Reshaping a nanobody against a TerB family protein

The starting design is a nanobody that sits against a mostly helical face of a TerB family tellurite resistance protein from Ignavibacteriota, possibly a single domain of it. Every structure and binding effect described here is computed, and none has been measured.

Target: MELTYKDKSEFLRGFLTLIRKDGAICNYERKMALIIGRHFGFAEDFCIEALDTLLENEYISEAPPVFSNREVARYFISETYNILEQIHELSLAELKWLDSVSQANHIDRRNFPFLLQLSENY

Starting nanobody: QVQLVESGGGLVQAGGSLRLSCAASRSTERIFLMGWYRQAPGKQRELVADILIFGFTNYADSVKGRFTIARDNAKNTAYLQMNSLKPEDTAVYYCNAEVLEDLEGSLWGQGTQVTVSS

A model of the two together, with the target as the first chain:
């Protein structure tokens, strides 16, 4: 599938927001972000600077990304969960944030079994 | 050790089609990025197409609308469908992959010759 420039920017911003939620960024997460940035045509130096300052960067909005297409948003939620879960168990903060992405993009959270546990805790 | 196994090249008449395949062997992990570069004699290697694990694609302008890249994440395999082939598409096509477990490098296939005759 192909993305608009805005979708690319929102995807990268959303990914950076997600990986910083638990206060640390591992080398696998760093590599993923650099590959995503390069694939979307962002300058490597820009992505390196963003990652090097990510945990302290107050200028990166943590608002859920909004995409031009619900399918892009569904892929963002599902695939970021799947790949990051291979590295570590996602925190409650990360799961709540992914749920906010589903809400912002008008996707029923029932499409994502890993988000259903949040409903049981309310 | 992860290796890329390429197939599908050959000789075809202009206007014809070929399908390239590239499979990552001996890996239990998902490949984050897969794609093809090509190199014709006397030219620099150029990106043809790549695809992220998320399903997002890039294409060189010269192949847009004629080539389609796809991947099967469960098999760690990418496919390049090349339609409406032109003599200018003649090159060695190299599979390329980024593996998350190898923090320092990317993987390259051995190259597959594609020759388009007029």
């Amino acid at each position: 599938m192909e993305l608009t420039y805005k979708d690319k920017s929102e995807f990268l911003r959303g990914f950076l927001t997600l990986i910083r939620k638990d206060g640390a960024i591992c080398n696998y997460e760093r590599k993923m972000a650099l590959i995503i940035g390069r694939h979307f045509g962002f300058a490597e130096d820009f992505c390196i600077e963003a990652l090097d300052t990510l945990l302290e960067n107050e200028y990166i909005s943590e608002a859920p990304p909004v995409f031009s297409n619900r399918e892009v948003a569904r892929y963002f939620i599902s695939e970021t969960y799947n790949i990051l879960e291979q590295i570590h168990e996602l925190s409650l903060a990360e799961l709540k944030w992914l749920d906010s992405v589903s809400q912002a993009n008008h996707i029923d959270r029932r499409n994502f079994p890993f988000l259903l546990q949040l409903s049981e805790n309310y | 050790q992860v290796q890329l196994v390429e197939s599908g090249g050959g000789l075809v008449q202009a206007g014809g089609s070929l399908r390239l395949s590239c499979a990552a062997s001996r890996s239990t992990e998902r490949i984050f990025l897969m794609g093809w570069y090509r190199q014709a004699p006397g030219k620099q290697r150029e990106l043809v197409a790549d695809i992220l694990i998320f399903g997002f694609t890039n294409y060189a302008d010269s192949v847009k609308g004629r080539f389609t890249i796809a991947r099967d994440n469960a098999k760690n395999t990418a496919y390049l469908q090349m339609n409406s082939l032109k003599p200018e598409d003649t090159a060695v096509y190299y599979c390329n992959a980024e593996v998350l477990e190898d923090l320092e490098g990317s993987l390259w296939g051995q190259g597959t010759q594609v020759t388009v005759s007029s």

Numbering runs sequentially along each chain, without an antibody scheme. The binder's CDR1 lays Phe32 against the target's Met32, Ile35 and Ile36. CDR2 gathers around target His39 and extends aromatic rings toward target Phe11, while CDR3 hydrogen bonds through its backbone to target Lys31. Each trial edits the parent, meaning the best design so far.

Trial 1 makes L52D and T57S in CDR2, where Leu52 rests against target His39 and Thr57 only grazes it. The pair is expected to reduce affinity. Asp52 hydrogen bonds to the histidine and reaches target Ile35, but binder Phe32 loses target Ile36. The new bond may not repay the cost of partly burying a charge.

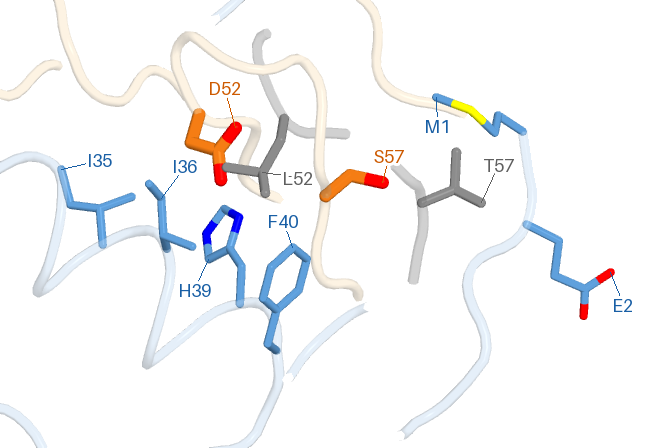
L52D and T57S near target Ile35, His39 and Phe40, with old side chains in gray, new ones in orange and target residues in blue. Here and below, any dashes link polar atoms that lie close in one sampled model; the description keeps to bonds found in a majority of the models.

Trial 2 combines L52S with L103W. Leu52 leans on target His39, and Leu103 in CDR3 lies along target Asn27, Tyr28 and Lys31. The modelled interaction gets much weaker. Ser52 hardly reaches His39, Trp103 just brushes Tyr28, and binder Gly105 loses its backbone bond to Lys31. Both replacements seem to fit less closely than leucine.

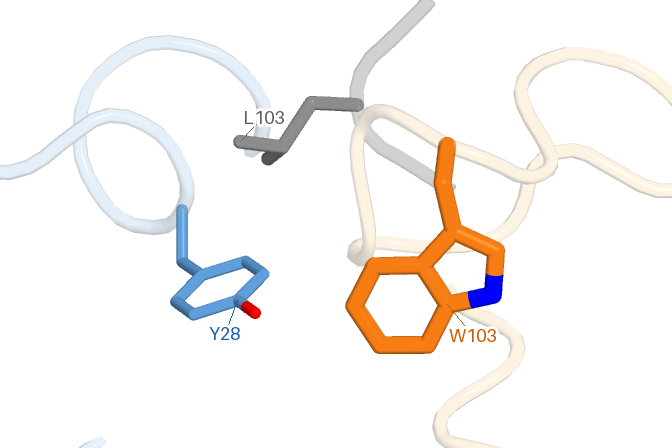
L103W beside target Tyr28, with the old binder laid onto the new pose.

Trial 3 tries F56V and L103V. Phe56 in CDR2 touches target Met1, Leu3, Phe11 and Phe40 and bonds through its backbone to His39, while Leu103 covers the patch around target Tyr28. Predicted affinity is about unchanged, so the parent stays. Val56 keeps only Leu3 and Phe40, Val103 has no steady contact, and binder Thr57 gains a bond to the target's Met1 backbone. The large ring at 56 appears dispensable.

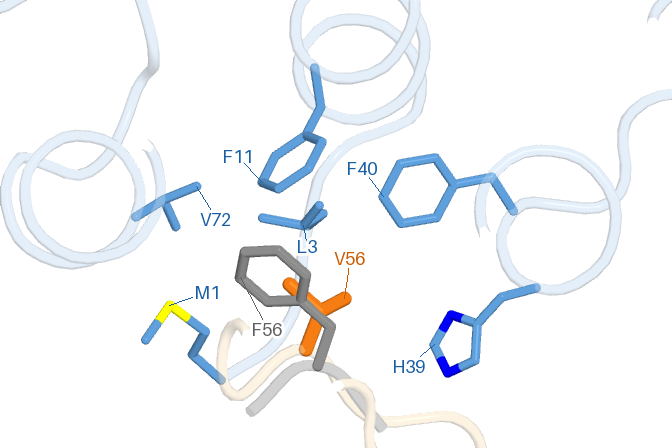
F56V among target Met1, Leu3, Phe11, His39 and Phe40.

Trial 4 brings L52Y, N58Y, Y59S and E101L. Leu52 and Asn58 both touch target His39, with Asn58 also bonding to its backbone. Tyr59 has no lasting contact, and Glu101 skims target Tyr28. This variant comes out far behind in the prediction and cannot be placed reliably on the target. The new tyrosines might crowd His39, though no single edit can be blamed.

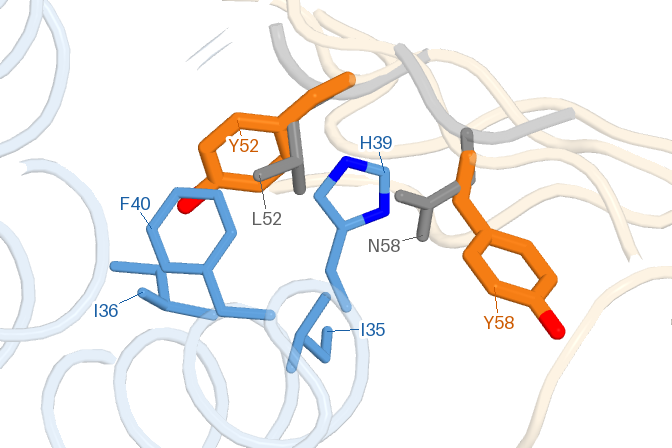
L52Y and N58Y with target Ile35, Ile36, His39 and Phe40.

In trial 5, D50T replaces a CDR2 aspartate that hydrogen bonds to target His39, and G105L replaces a CDR3 glycine whose backbone bonds to target Lys31. The modelled interaction gets weaker. Thr50 keeps a bond to His39, but Leu105 only grazes Lys31. Losing either the aspartate's charge or the glycine's flexibility could be responsible.

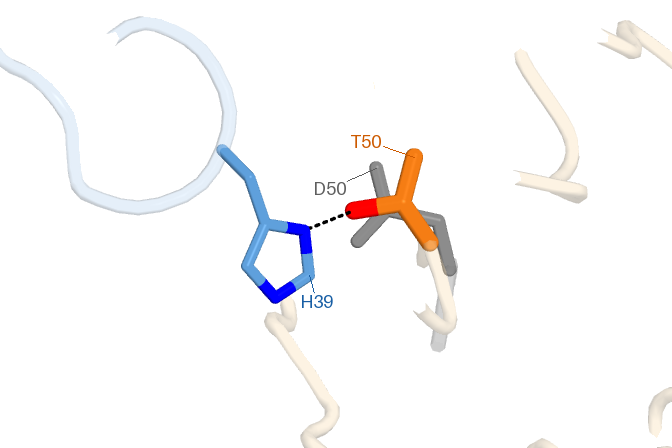
D50T next to target His39.

Trial 6 rewrites CDR2 with I53L, F54M, F56D and N58G. Ile53 brushes target Glu79 and Ile83, and Phe54 contacts target Phe11, Ile36, Glu79 and Thr80. Phe56 sits by the target's N terminus, and Asn58 bonds to target His39. The set is expected to enhance affinity and becomes the parent. Met54 now lies along the target's Tyr75, Ser78, Glu79 and Asn82, with a backbone bond to Glu79. Asp56 bonds to His39 through both side chain and backbone, and also engages Tyr75. Leu53 and Gly58 make only glancing contact. A flexible methionine and a polar partner for the histidine plausibly suit this partly polar surface, though the credit belongs to the group.

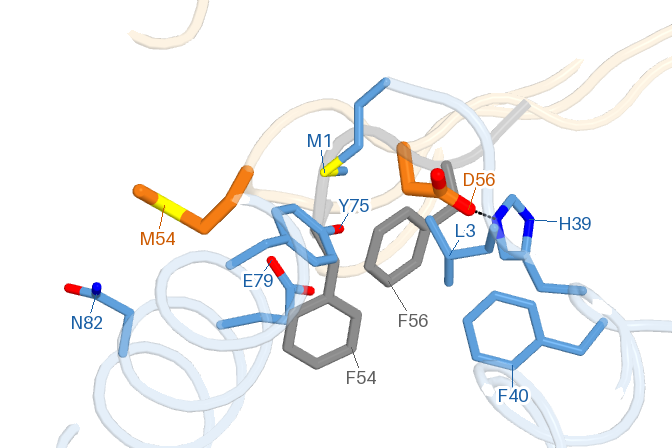
F56D and F54M near target Leu3, His39, Tyr75, Glu79 and Asn82.

Trial 7 pairs T57L with V99I. Thr57 is at the fringe of target His39, and Val99 in CDR3 bonds to target Lys31 through its backbone. Predicted affinity drops sharply. Both new residues keep those same contacts, so the interface offers no explanation.

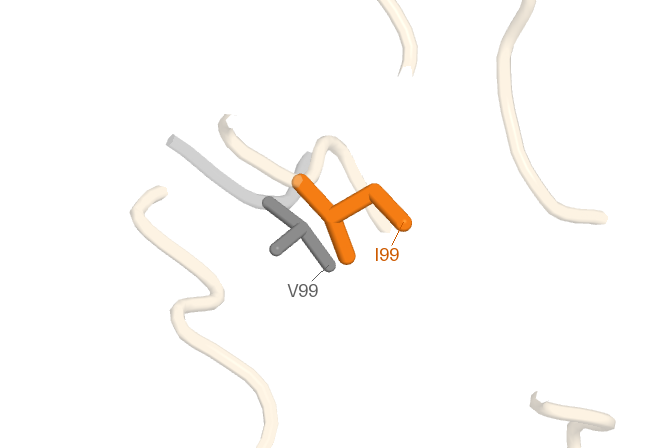
V99I, with no target residue close enough to be drawn.

Trial 8 makes G58N and D102V. Gly58 scarcely meets target His39, and Asp102 in CDR3 uses its backbone to bond to target Lys31. The variant comes out ahead in the prediction, and both edits carry forward. The restored Asn58 again rests on His39 and bonds to its backbone, while Val102 keeps the Lys31 bond. The recovered asparagine contacts are a likely source of the gain, but valine may contribute.

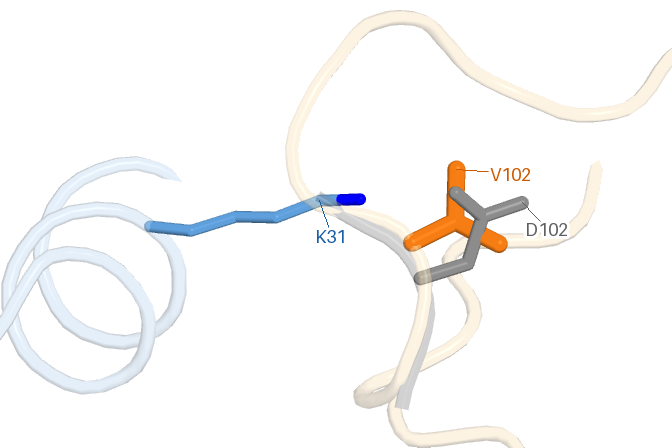
D102V beside target Lys31.

Trial 9 tests L52Y, at the leucine against target His39, with E101Y, at the glutamate on the edge of target Tyr28. The modelled interaction gets far weaker, and no dependable binding arrangement emerges. Both variants carrying Tyr52 have now behaved this way, which suggests a lack of room, although both also change position 101.

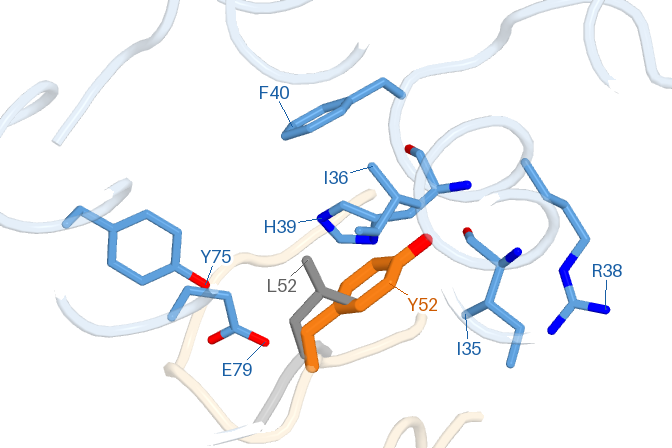
L52Y near target Ile35, His39 and Phe40, with the variant laid onto the earlier design's pose.

Trial 10 introduces F32Y and N58P. Binder Phe32 nestles among target Met32, Ile35, Ile36 and Ile83, and Asn58 holds the backbone of target His39. These edits are expected to reduce affinity greatly. Tyr32 gives up Ile35 and Ile36 and reaches target Gln86, while Pro58 touches His39 without a hydrogen bond. A hydroxyl may be unwelcome in this greasy patch, and proline has no donor to replace the asparagine's.

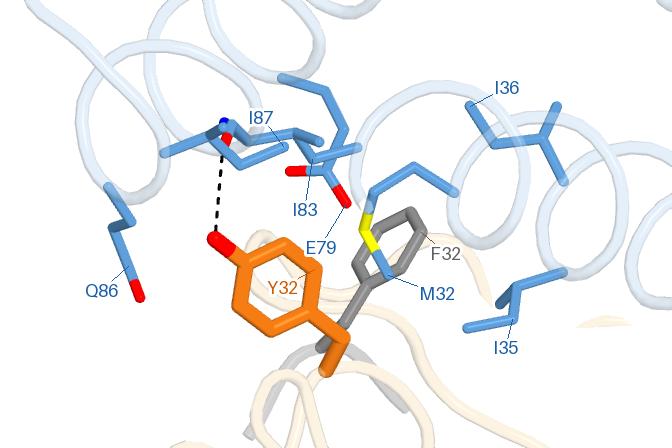
F32Y among target Met32, Ile35, Ile36, Ile83 and Gln86.

Trial 11 changes CDR3 with E98P and L103R. Glu98 forms salt bridges with target Lys31 and Arg38 and touches Ile35, while Leu103 lies against target Asn27 and Tyr28. The design falls behind in the prediction. The binder shifts, Pro98 retains only Ile35, and Arg103 bonds to target Gln86. Removing an acid and adding a base probably suits this positively charged stretch poorly.

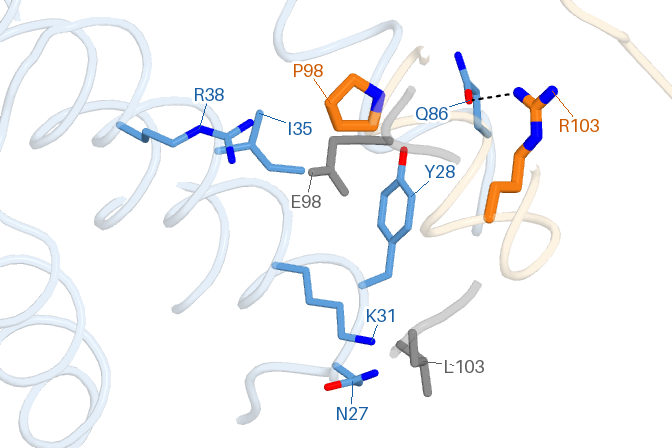
E98P and L103R with target Tyr28, Lys31, Ile35, Arg38 and Gln86.

Trial 12 returns to starting residues with L53I and D56F. Leu53 touches target Asn82 and Ile83, and Asp56 bonds to target His39 and Tyr75. The modelled interaction weakens. Phe56 regains the hydrophobic patch around target Phe11 but cannot make the side-chain bond to His39. Ile53 loosens its contact, and binder Met54 loses its bond to target Glu79. The extra nonpolar contact apparently fails to cover these losses.

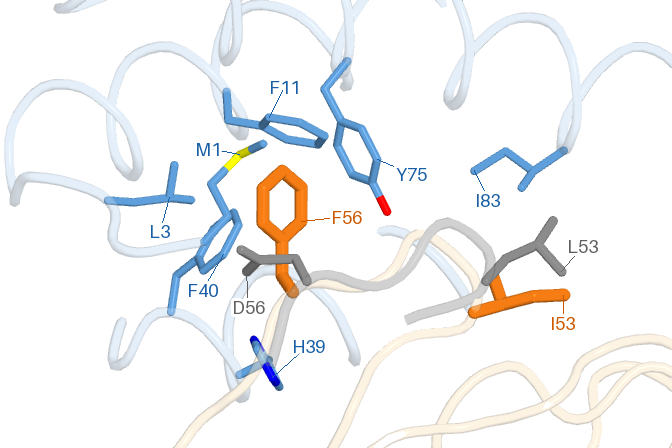
D56F and L53I near target Leu3, Phe11, His39, Tyr75 and Ile83.

Trial 13 applies L52P and D56S to residues that both contact target His39, the leucine by packing and the aspartate by hydrogen bonding. Expected affinity falls steeply, and the binder's position becomes uncertain. Proline may distort CDR2, and serine may be too short to stand in for aspartate.

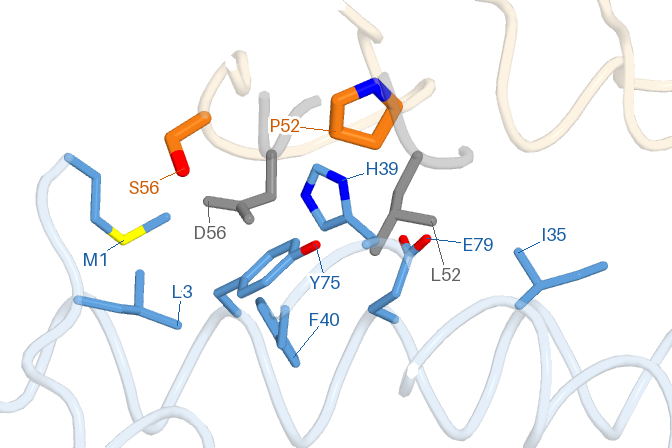
D56S and L52P with target Leu3, His39, Phe40 and Tyr75.

Trial 14 adds acids through L53E and V99D. Leu53 rests on target Asn82 and Ile83, and Val99 has its backbone bond to target Lys31. The modelled interaction gets stronger, making this the new parent. The edited residues' contacts do not explain why: Glu53 sits near the like-charged target Glu79, and Asp99 has no steady partner. The benefit may be indirect, since binder Tyr37 gains a bond to target Arg38, binder Leu33 reaches target His39, and binder Phe32 reaches Glu79.

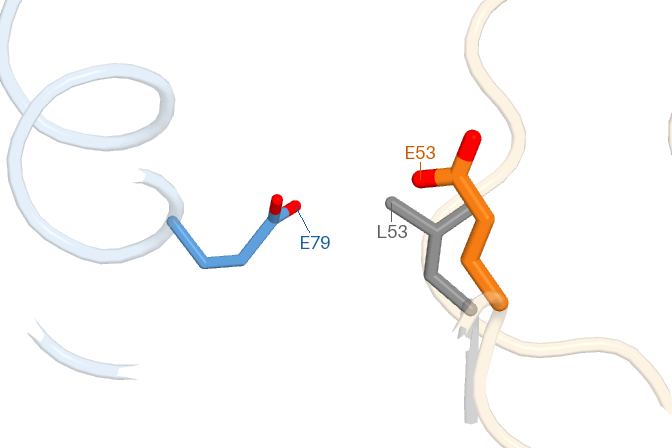
L53E near target Glu79, with the old binder laid onto the new pose.

Trial 15 makes F32I and E98V. Binder Phe32 spans target Met32, Ile35, Ile36 and Glu79, and Glu98 also touches Ile35. The prediction puts this variant far behind, with no trustworthy placement on the target. Shorter, branched side chains may leave the surface around Ile35 poorly covered.

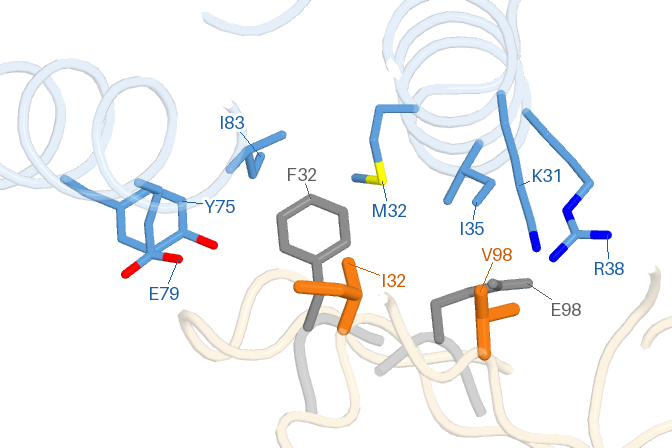
F32I and E98V with target Lys31, Met32, Ile35, Arg38 and Glu79.

Trial 16 combines D56Y and L103V. Asp56 touches target Leu3 and bonds to His39, while Leu103 leans on target Tyr28. A large reduction in affinity is expected. Tyr56 contacts the target's Met1, Leu3 and Tyr75 but holds His39 only through its backbone. Val103 keeps Tyr28 and adds a backbone bond to target Lys31. Losing the aspartate looks the likelier cause, since L103V was tolerated in trial 3, albeit with a different parent and partner edit.

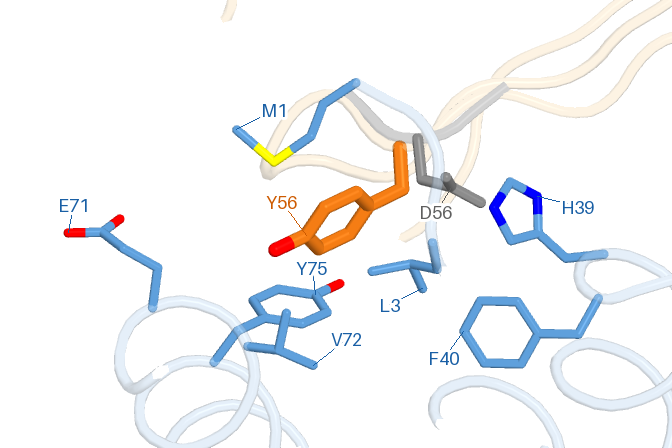
D56Y among target Met1, Leu3, His39 and Tyr75.

Trial 17 joins F32Y, at the ring over target Met32, Ile35, Ile36 and Glu79, with L103R, at the leucine on target Tyr28. The modelled interaction becomes much weaker. This time Tyr32 keeps the hydrophobic contacts, trading Glu79 for target Ile83. Arg103 finds no steady partner, and binder Val102 loses its bond to target Lys31. A buried hydroxyl and an extra positive charge near that lysine could each be costly.

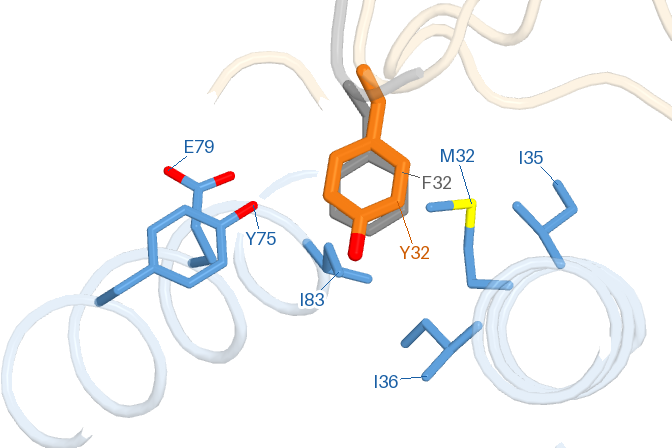
F32Y with target Met32, Ile35, Ile36, Glu79 and Ile83.

Trial 18 makes M54F, D56F, V102N and E104D. Met54 touches target Leu3 and Tyr75, Asp56 bonds to target His39, Val102 bonds to target Lys31 through its backbone, and Glu104 grazes that lysine. The variant lands far behind in the prediction. The phenylalanines make broad contact, including with Tyr75, and Asn102 keeps the backbone bond, while Asp104 loses touch. The binder also shifts, and its Tyr37 lets go of target Arg38. The rings seem to gain surface at the expense of better polar pairings.

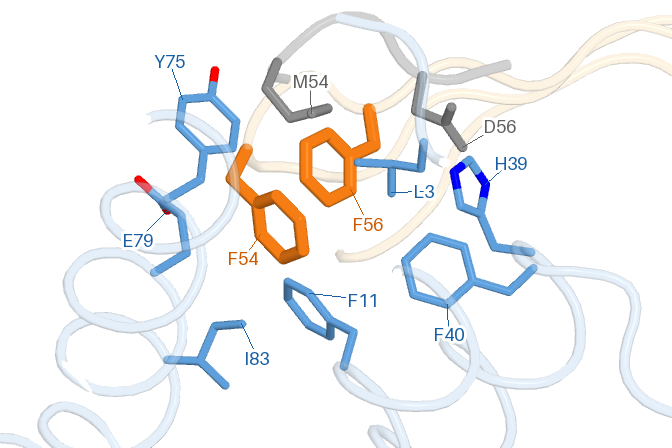
D56F and M54F near target Leu3, Phe11, His39, Tyr75 and Glu79.

The best design is the one from trial 14, which carries I53E, F54M, F56D, V99D and D102V relative to the start. It is predicted to bind far more strongly than the starting nanobody, and its interface is modelled with confidence.

Final nanobody: QVQLVESGGGLVQAGGSLRLSCAASRSTERIFLMGWYRQAPGKQRELVADILEMGDTNYADSVKGRFTIARDNAKNTAYLQMNSLKPEDTAVYYCNAEDLEVLEGSLWGQGTQVTVSS

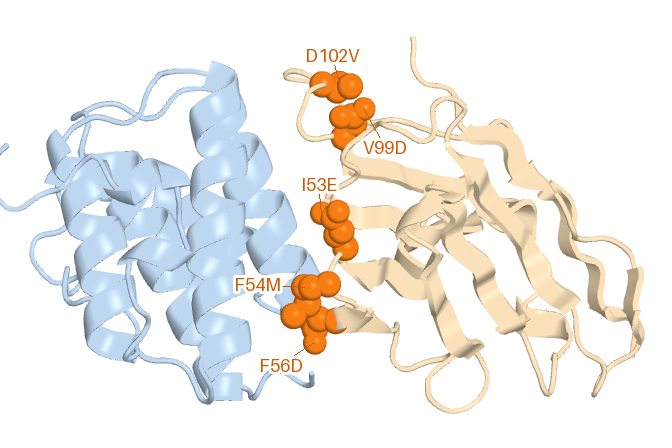
The whole final complex, with the target in pale blue, the binder in pale orange and side chains that differ from the start as orange spheres.

The predictions favor a binder that surrounds target His39, with leucines at 33 and 52 for packing, aspartates at 50 and 56 for hydrogen bonds, and asparagine at 58. The target's Met32, Ile35 and Ile36 appear to want phenylalanine at binder position 32, and target Leu3 and Tyr75 are served by a flexible methionine at 54. Binder Asp50 and Tyr37 supply polar partners for target Arg38. In CDR3, the favored arrangement keeps Glu98 on target Ile35 and Leu103 on target Tyr28, with the backbones of Val102 and Gly105 bonded to target Lys31.

The predictions disfavor variants that replace binder Leu52 or Phe32, put proline at 58 or 98, place arginine or tryptophan at 103, or return an aromatic ring to 56 once aspartate is there. Every edit was tested alongside others, so these are patterns across trials, and none isolates the effect of one residue.